The binder covers a mostly helical surface of a maltose acetyltransferase domain-containing protein from Bacillales. Methionine, leucine and isoleucine side chains lie there among charged and polar ones, with a few loop residues completing the patch.

Target sequence: MLTEKEKMLQGAMYNPSDVQLAHDRMISKLMTRRYNNLLEDEVNARCKLIKEIFGTTGEHIHVEANIRVDYGYNIHVGENFYSNHDLTILDGASVTIGDNWMIAPGVKIGNNVVIASGAVVTKDIPDNAVVAGIPATVIRQIK

The starting binder, a nanobody of 113 residues: EVQLVESGGGVVQPGGSLRLSCVASRISFRRLVIAWYRQTPGNQRDWLATIGTGSFSYYADSVKGRFTVSRDNAKNTVYLQMNSLRPEDTALYYCRDIRYSYWGQGTLVTVSS

Predicted structure:
């Protein structure tokens, strides 16, 4: 029988009130709070911590504070990921972001999202969307 | 896929100390975020501490000042140093990479006189 976390990781319906998932979100909040309180000149610490918060990253990544995520580990970004300030990613399901990225300040990214390589995201992205282009627009719905 | 094996449990008297080990089999250990939990019969697993690959560690209030997490990247190992142990610390202890959904067998710690 699948646990609620296994259901989430497989993209199935799941209960977000599950105790293990609640603990995972609490750990993520502790990590992002630490990230958001690092000083700008703590470049190595910021780089190491963001790679721990996100599920997968490329070698070169830059994310301005403050960030907000649900789990963190459902976020998969490619190489040369760049995000401006106040990024929000609601990764209650997988969020996949390609290579060579730019995200404008204050963008909120919903869950179950795929963002194509080379896209420039200037506006919020709704749940269950594939977006592409410059500026990025929704090109397909998922589910 | 990462496999984590807990060890170092045993029987210890109140006020004593014990060090648990969590050994990972994955070559990319340096990106793992390892959390320690414990479980008593009939209860949910309680989070105790988390350590990332950097210098950052996080503790539940119930164990702050008594428990310390550390890591040795050369040995792919995370440690939980438990000091000033109390009978209430008797439990099955688990380590887990927070990115994965499985639980290991755990290692039993018994604190009794």
């Amino acid at each position: 029988m699948l646990t609620e976390k296994e259901k989430m990781l497989q993209g199935a319906m799941y209960n977000p009130s599950d105790v293990q998932l609640a603990h995972d979100r609490m750990i993520s909040k502790l990590m992002t709070r630490r990230y958001n309180n690092l000083l700008e000149d703590e470049v190595n610490a910021r780089c190491k911590l963001i790679k721990e918060i996100f599920g997968t990253t490329g070698e070169h990544i830059h994310v301005e504070a403050n960030i907000r995520v649900d789990y963190g580990y459902n976020i998969h970004v490619g190489e040369n990921f760049y995000s401006n300030h106040d990024l929000t990613i609601l990764d209650g399901a997988s969020v996949t972001i390609g290579d060579n990225w730019m995200i404008a300040p204050g963008v909120k990214i919903g869950n179950n999202v795929v963002i194509a390589s080379g896209a420039v995201v200037t506006k919020d992205i709704p749940d269950n969307a594939v977006v592409a282009g410059i500026p990025a627009t929704v090109i397909r719905q998922i589910k | 896929e990462v496999q984590l094996v807990e060890s170092g449990g045993g029987v210890v008297q109140p006020g004593g100390s014990l060090r648990l080990s969590c050994v990972a089999s994955r070559i990319s250990f340096r990106r793992l975020v390892i959390a320690w939990y414990r479980q008593t019969p009939g209860n949910q697993r309680d989070w105790l501490a988390t350590i990332g690959t950097g210098s950052f560690s996080y503790y539940a209030d119930s164990v702050k000042g008594r428990f310390t997490v550390s890591r040795d990247n050369a040995k792919n190992t995370v440690y939980l140093q438990m000091n000033s142990l109390r009978p209430e610390d008797t439990a099955l202890y688990y380590c887990r990479d927070i990115r994965y959904s499985y639980w290991g067998q755990g290692t039993l710690v018994t604190v009794s006189s």

Numbering runs sequentially along each chain rather than by an antibody scheme, and CDR1, CDR2 and CDR3 are the nanobody's variable loops. No experiment stands behind these structures or outcomes; all are computed predictions. Each round mutates the incumbent, the best design so far.

## Round 1: R96Y

Problem: Would the R96Y variant, altered in CDR3, outcompete the starting design for the target?

Solution: Yes, by a large predicted margin, and it becomes the incumbent. The starting design cannot be placed reliably on the target, whereas the new Tyr96 hydrogen-bonds to target Lys5 and rests against Gln20. A neutral ring with a polar tip probably suits a lysine neighbour better than a positive arginine does.

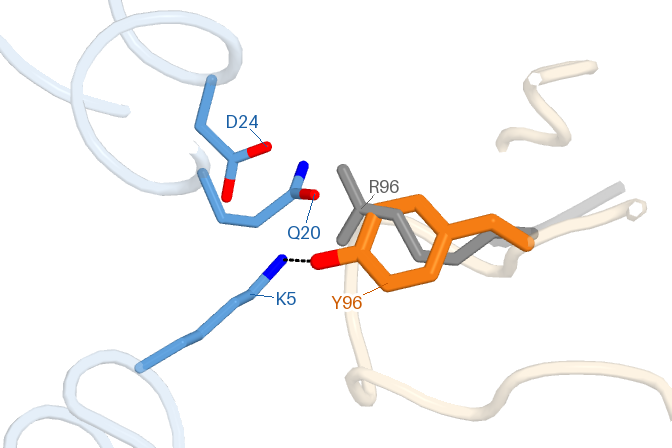
R96Y beside target Lys5, Gln20 and Asp24, with the old side chain gray, the new one orange and target residues blue. In every panel, a dashed line is a polar contact in that particular model; only those that persist from model to model count as bonds in the text.

## Round 2: Y58K

Problem: Does Y58K, in CDR2, disrupt the binder's association with the target?

Solution: Yes, predicted association suffers severely, and the incumbent stays. Binder Tyr58 lies against target Leu30, Met31 and Arg34; with lysine, no dependable pose emerges. The likely cost is trading a broad ring on a greasy patch for a positive charge near an arginine.

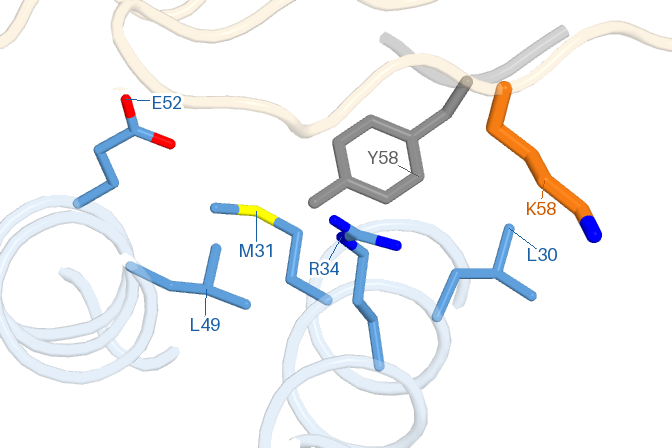
Y58K with target Leu30, Met31, Arg34, Leu49 and Glu52.

## Round 3: G54S and S101G

Problem: Is G54S with S101G a gain or a loss for binding, in your view?

Solution: A predicted gain, and both mutations carry forward. In CDR2, Gly54 only grazes target Glu52, while Ser54 hydrogen-bonds to it through backbone and side chain and meets target Lys48. In CDR3, Gly101 keeps little of serine's contact with target Lys5, and binder Tyr96 gains a hydrogen bond to target Asp24. The new hydroxyl looks useful, though this round cannot divide the credit.

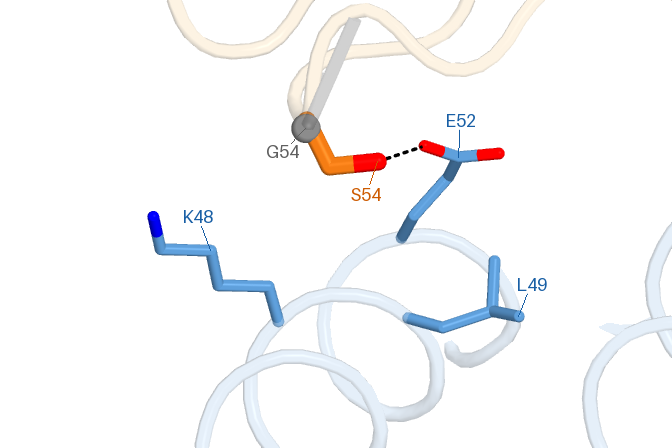
G54S with target Lys48, Leu49 and Glu52.

## Round 4: G52E

Problem: Would the CDR2 variant G52E outcompete the incumbent?

Solution: Plausibly not; they are modelled as evenly matched, so glycine stays. Binder Gly52 only brushes the target's Glu52. The new glutamate reaches target Met31 and forms a salt bridge with Arg34, but sits near the like charge of target Glu52. Despite some added packing elsewhere, binder Ser54 loses its hydrogen bonds and packing, so gains and losses may cancel.

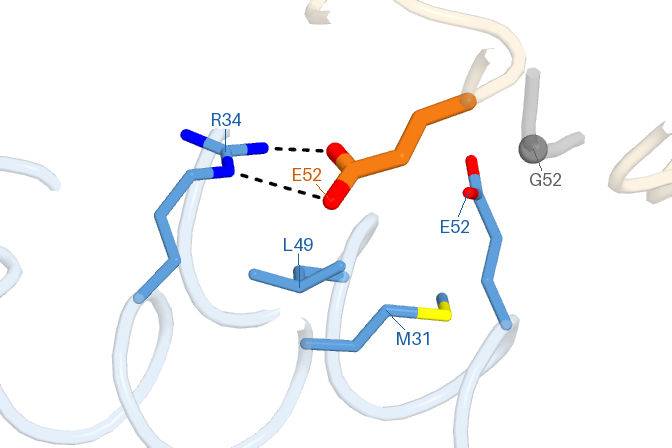
G52E with target Met31, Arg34, Leu49 and Glu52.

## Round 5: R30S, V33L and I98V

Problem: Do R30S, V33L and I98V together disrupt association?

Solution: No, predicted association improves, and all three are kept. In CDR1, position 30 makes no lasting contact either way, but Leu33 settles against target Met31 and Glu52, which valine scarcely reaches. In CDR3, Val98 gives up target Ile27 while keeping its backbone hydrogen bond to Lys5 and contact with Tyr73. Binder Ser54 adds packing with target Leu49, and binder Tyr96 with target Asp24. Leucine's reach may help, but no mutation is tested alone.

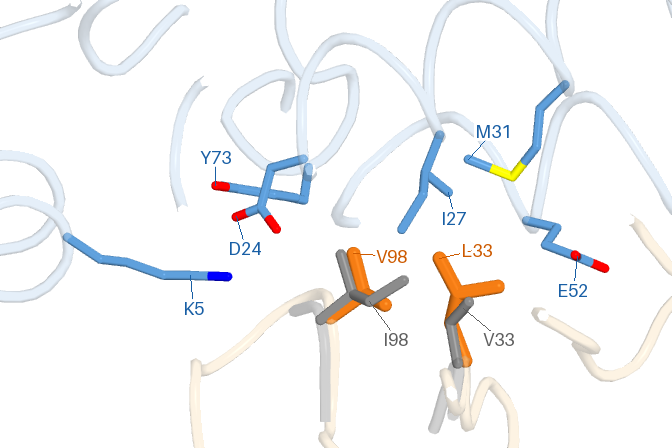
I98V and V33L with target Lys5, Ile27, Met31, Glu52 and Tyr73.

## Round 6: R31T and Y96R

Problem: Would you call R31T with Y96R a gain or a loss?

Solution: A computed loss, so neither is kept. In CDR1, Thr31 drops arginine's hydrogen bond to the backbone of target Gly55. Binder Arg96 still bonds to target Gln20 and makes a salt bridge with Asp24, but puts positive charge beside Lys5, where tyrosine offers a hydrogen bond. Either mutation could be responsible.

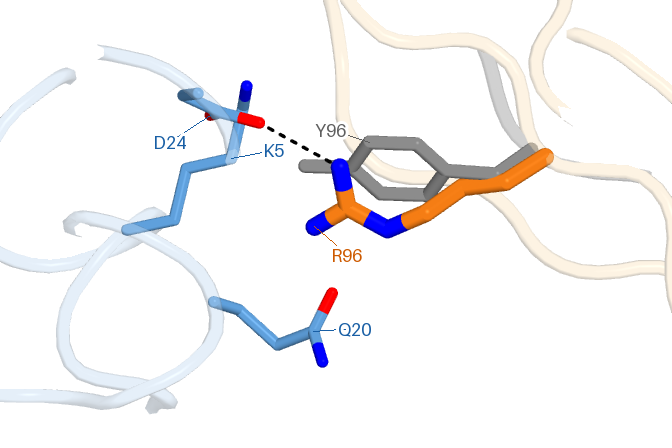
Y96R with target Lys5, Gln20 and Asp24.

## Round 7: Y96D

Problem: Would the Y96D variant outcompete the incumbent?

Solution: No, it is predicted to lose heavily, and tyrosine stays. Binder Tyr96 hydrogen-bonds to target Lys5, Gln20 and Asp24, whereas aspartate merely skims Lys5 and Gln20. The binder's framework Tyr37 also loses its bond to target Gln20. Although its charge complements lysine, aspartate is probably too short, and target Asp24 may repel it.

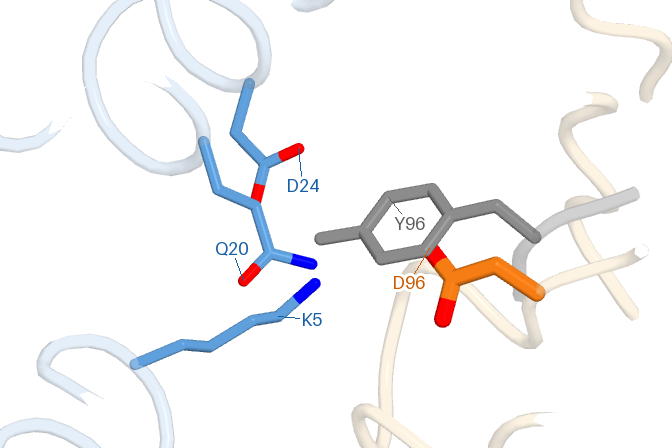
Y96D with target Lys5, Gln20 and Asp24.

## Round 8: R99M

Problem: Does R99M, in CDR3, disrupt association?

Solution: Yes, modelled association is much poorer, and arginine stays. Binder Arg99 hydrogen-bonds to the backbone of target Glu52 and lies against that residue and Tyr73. Methionine instead touches target Gly55. Its side chain is long and flexible but cannot donate a hydrogen bond, which may be what this position needs.

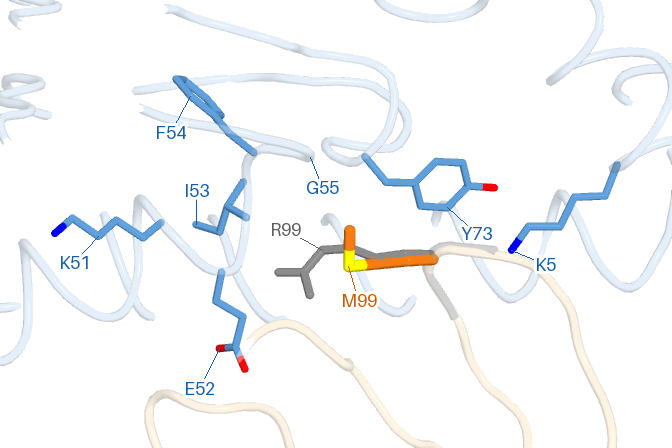
R99M with target Lys5, Tyr73 and the stretch from Lys51 to Gly55.

## Round 9: T53N

Problem: Is T53N, in CDR2, a gain or a loss for binding?

Solution: Seemingly neither; the prediction is a wash, and threonine stays. Both residues hydrogen-bond to target Glu52 through their own backbone, so exchanging these small polar side chains probably matters little.

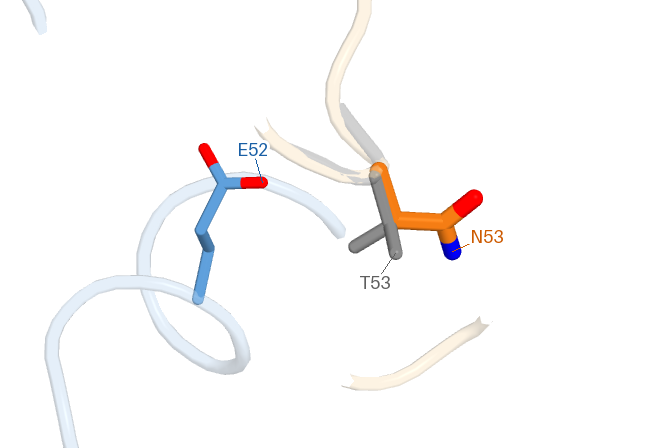
T53N with target Glu52.

## Round 10: R31W

Problem: Would the R31W variant outcompete the incumbent?

Solution: No, it is expected to lose, and arginine stays. Tryptophan forfeits the hydrogen bond to the backbone of target Gly55 and finds no stable contact in return. Binder Tyr96 also loses its packing against target Asp24. A long, flexible donor seems to reach the target loop better than a bulky ring.

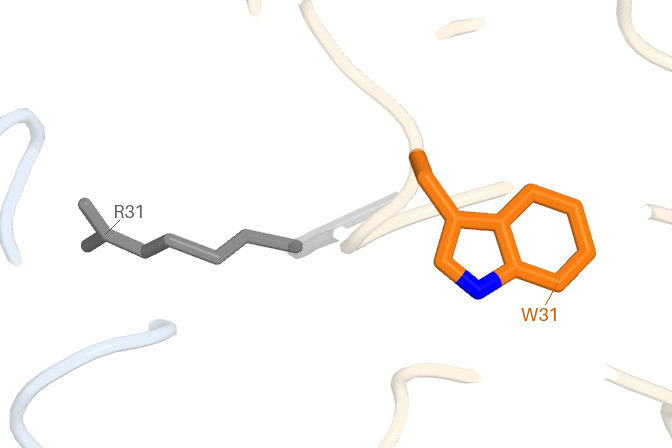
R31W, with the old binder laid onto the new pose and no target residue close enough to draw.

## Round 11: S55G and S57D

Problem: Do S55G and S57D, both in CDR2, disrupt association?

Solution: No, predicted association is essentially unaffected, and the incumbent stays. Binder position 55 has no persistent partner as serine or glycine. Position 57 keeps its backbone hydrogen bond to target Arg34, and the new aspartate forms no salt bridge with it.

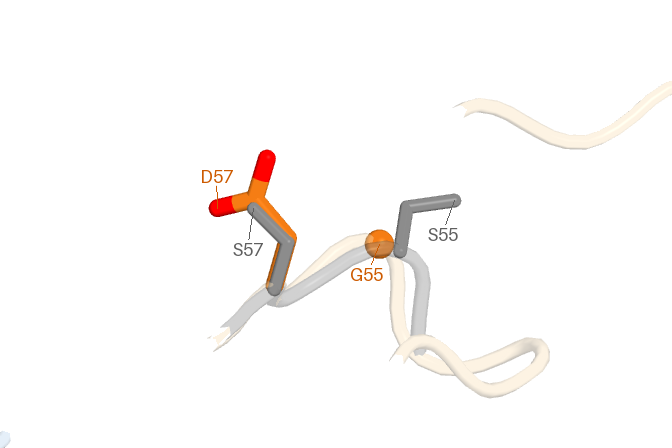
S57D and S55G, with no target residue close enough to draw.

## Round 12: Y96W

Problem: Is Y96W a gain or a loss, in your view?

Solution: A large predicted loss, so tyrosine stays. Tryptophan leans on target Lys5 and Gln20 but makes none of tyrosine's hydrogen bonds to them or to Asp24. An aromatic ring alone appears insufficient. Taken with arginine and aspartate, this suggests the site favors an uncharged hydroxyl held at tyrosine's reach.

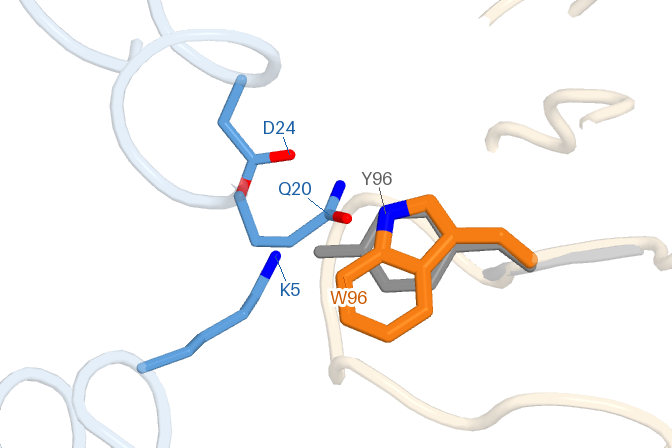
Y96W with target Lys5, Gln20 and Asp24.

## Round 13: S54R

Problem: Would the S54R variant outcompete the incumbent?

Solution: No, it is modelled as the weaker binder, and serine stays. Arginine keeps contact with target Lys48 but loses Leu49 and the hydrogen bonds to Glu52, with no salt bridge in exchange. Binder Phe56 also parts from target Ala45. Arginine is probably too long to bond where serine does.

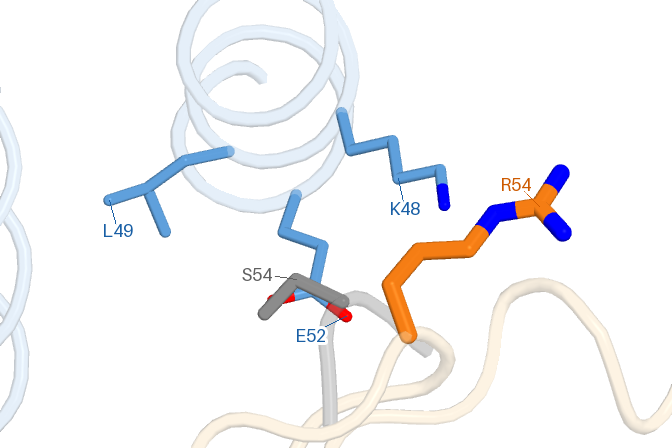
S54R with target Lys48, Leu49 and Glu52.

## Round 14: S57D

Problem: Does S57D alone disrupt association?

Solution: No, computed association is about the same, and serine stays. The backbone hydrogen bond to target Arg34 persists, although binder Ser54 loses touch with target Leu49. As in round 11, a main-chain contact seems indifferent to this change of side chain.

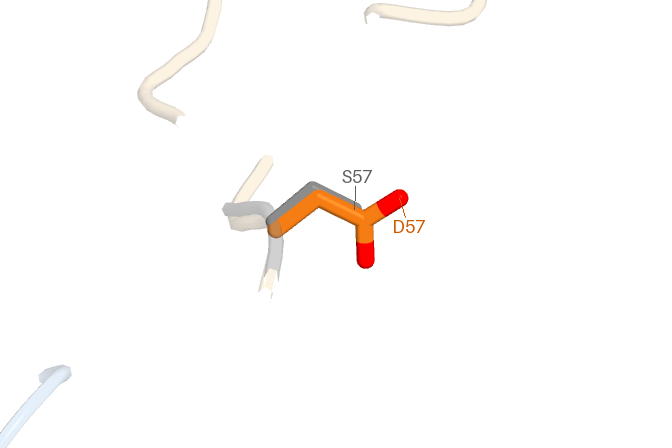
S57D, with no target residue near enough to draw.

## Round 15: R31T and G52K

Problem: Would you judge R31T with G52K a gain or a loss?

Solution: A large predicted loss, and neither is kept. In the incumbent, Arg31 bonds to the backbone of target Gly55, and binder Gly52 grazes target Glu52. The variant has no trustworthy pose, so its contacts cannot explain the result. Losing arginine's bond and bringing lysine near target Arg34 are both possible causes.

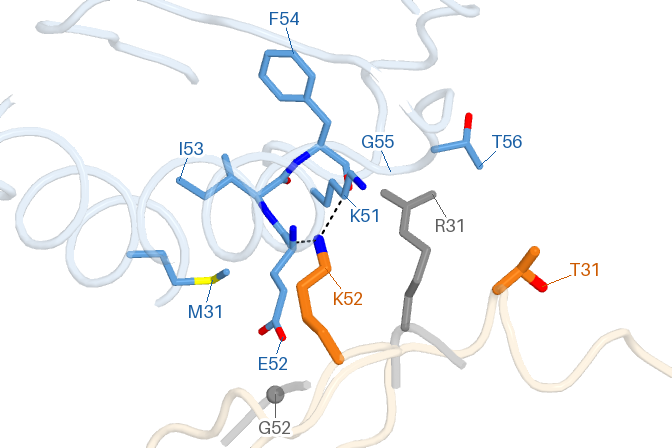
G52K and R31T with target Met31 and the stretch from Lys51 to Thr56.

## Round 16: S54G

Problem: Would the S54G variant outcompete the incumbent?

Solution: No, it is predicted to lose, and serine stays. Glycine retains the backbone hydrogen bond to target Glu52 but lacks the side-chain bond and the contacts with Lys48 and Leu49. This reversal isolates one mutation from round 3 and supports a contribution from serine itself, at least in the present design.

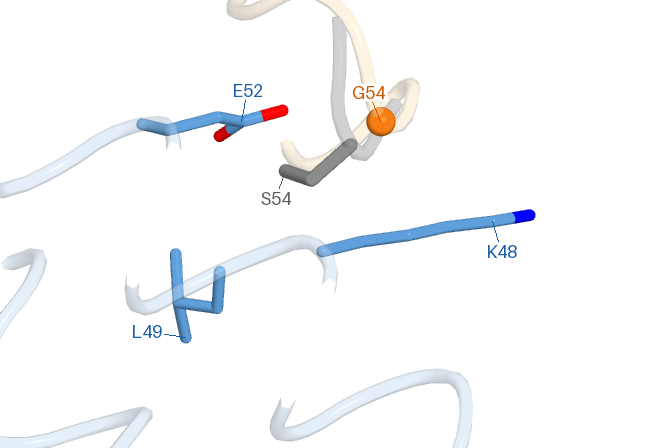
S54G with target Lys48, Leu49 and Glu52.

## Round 17: L33H, T53R and Y100E

Problem: Do L33H, T53R and Y100E together disrupt association?

Solution: Yes, predicted association falls sharply, and none is kept. Binder His33 holds target Glu52 but loses leucine's contact with Met31. Binder Arg53 keeps its backbone bond and adds packing with target Lys51 and Glu52, plus a hydrogen bond to the Lys51 backbone. In CDR3, position 100 only skims target Lys5 and Leu9 either way, while binder Tyr96 loses its bond to target Asp24. Poorer hydrophobic packing may contribute, but the blame cannot be assigned.

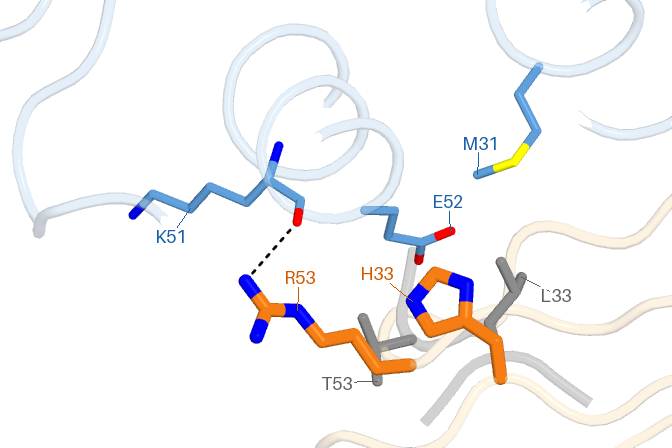
L33H and T53R with target Met31, Lys51 and Glu52.

## Round 18: V98P

Problem: Is V98P a gain or a loss for binding?

Solution: A large computed loss, so valine stays. Proline preserves the backbone hydrogen bond to target Lys5 but loses Tyr73, and binder Tyr96 no longer rests against target Asp24. These changes seem modest for so large an effect; proline's rigid backbone may also strain CDR3.

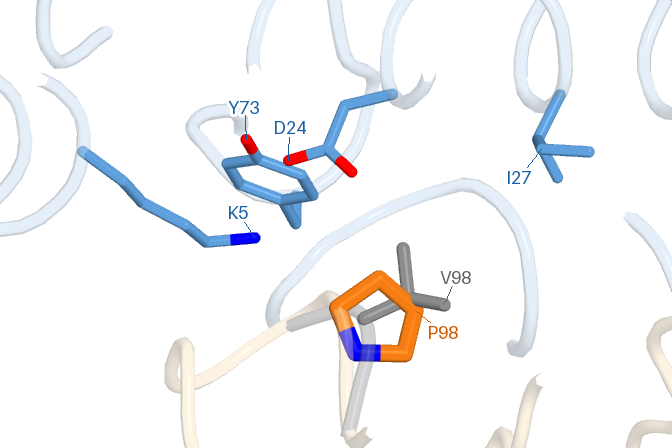
V98P with target Lys5, Asp24, Ile27 and Tyr73.

## What this target wants

The best design is the one from round 5, predicted to bind far better than the start, with moderate confidence in its modelled interface. It carries R30S, V33L, G54S, R96Y, I98V and S101G.

Final sequence: EVQLVESGGGVVQPGGSLRLSCVASRISFSRLLIAWYRQTPGNQRDWLATIGTSSFSYYADSVKGRFTVSRDNAKNTVYLQMNSLRPEDTALYYCYDVRYGYWGQGTLVTVSS

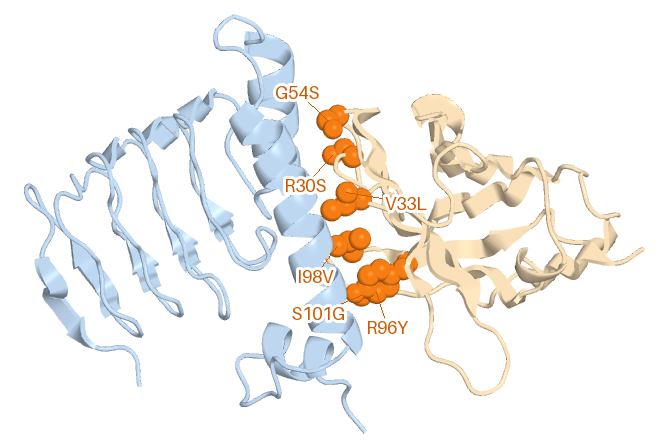
The whole final complex, with the target pale blue, the binder pale orange and side chains that differ from the start as orange spheres.

In CDR3, the predictions favor tyrosine at 96, bonding to target Lys5, Gln20 and Asp24. They also favor a branched hydrophobic residue at 98 against target Tyr73, and arginine at 99 to reach the backbone of target Glu52. In CDR1, they favor arginine at 31 for the backbone of target Gly55 and, less certainly, leucine at 33 against target Met31.

In CDR2, they favor a small hydroxyl at 54 for target Glu52, and tyrosine at 58 over target Leu30, Met31 and Arg34. Binder Phe56 and framework Tyr37, Trp47 and Trp103 add further packing, though none is tested. Binder positions 53 and 57 bond through their backbones and tolerate asparagine and aspartate respectively, without predicted gain.

The predictions disfavor charge or tryptophan at binder position 96, lysine at 58, proline at 98, methionine at 99, tryptophan at 31, and either arginine or glycine at 54. A new salt bridge is no guarantee of improvement: on this mixed surface, a side chain that reaches an opposite charge can land beside a like one too.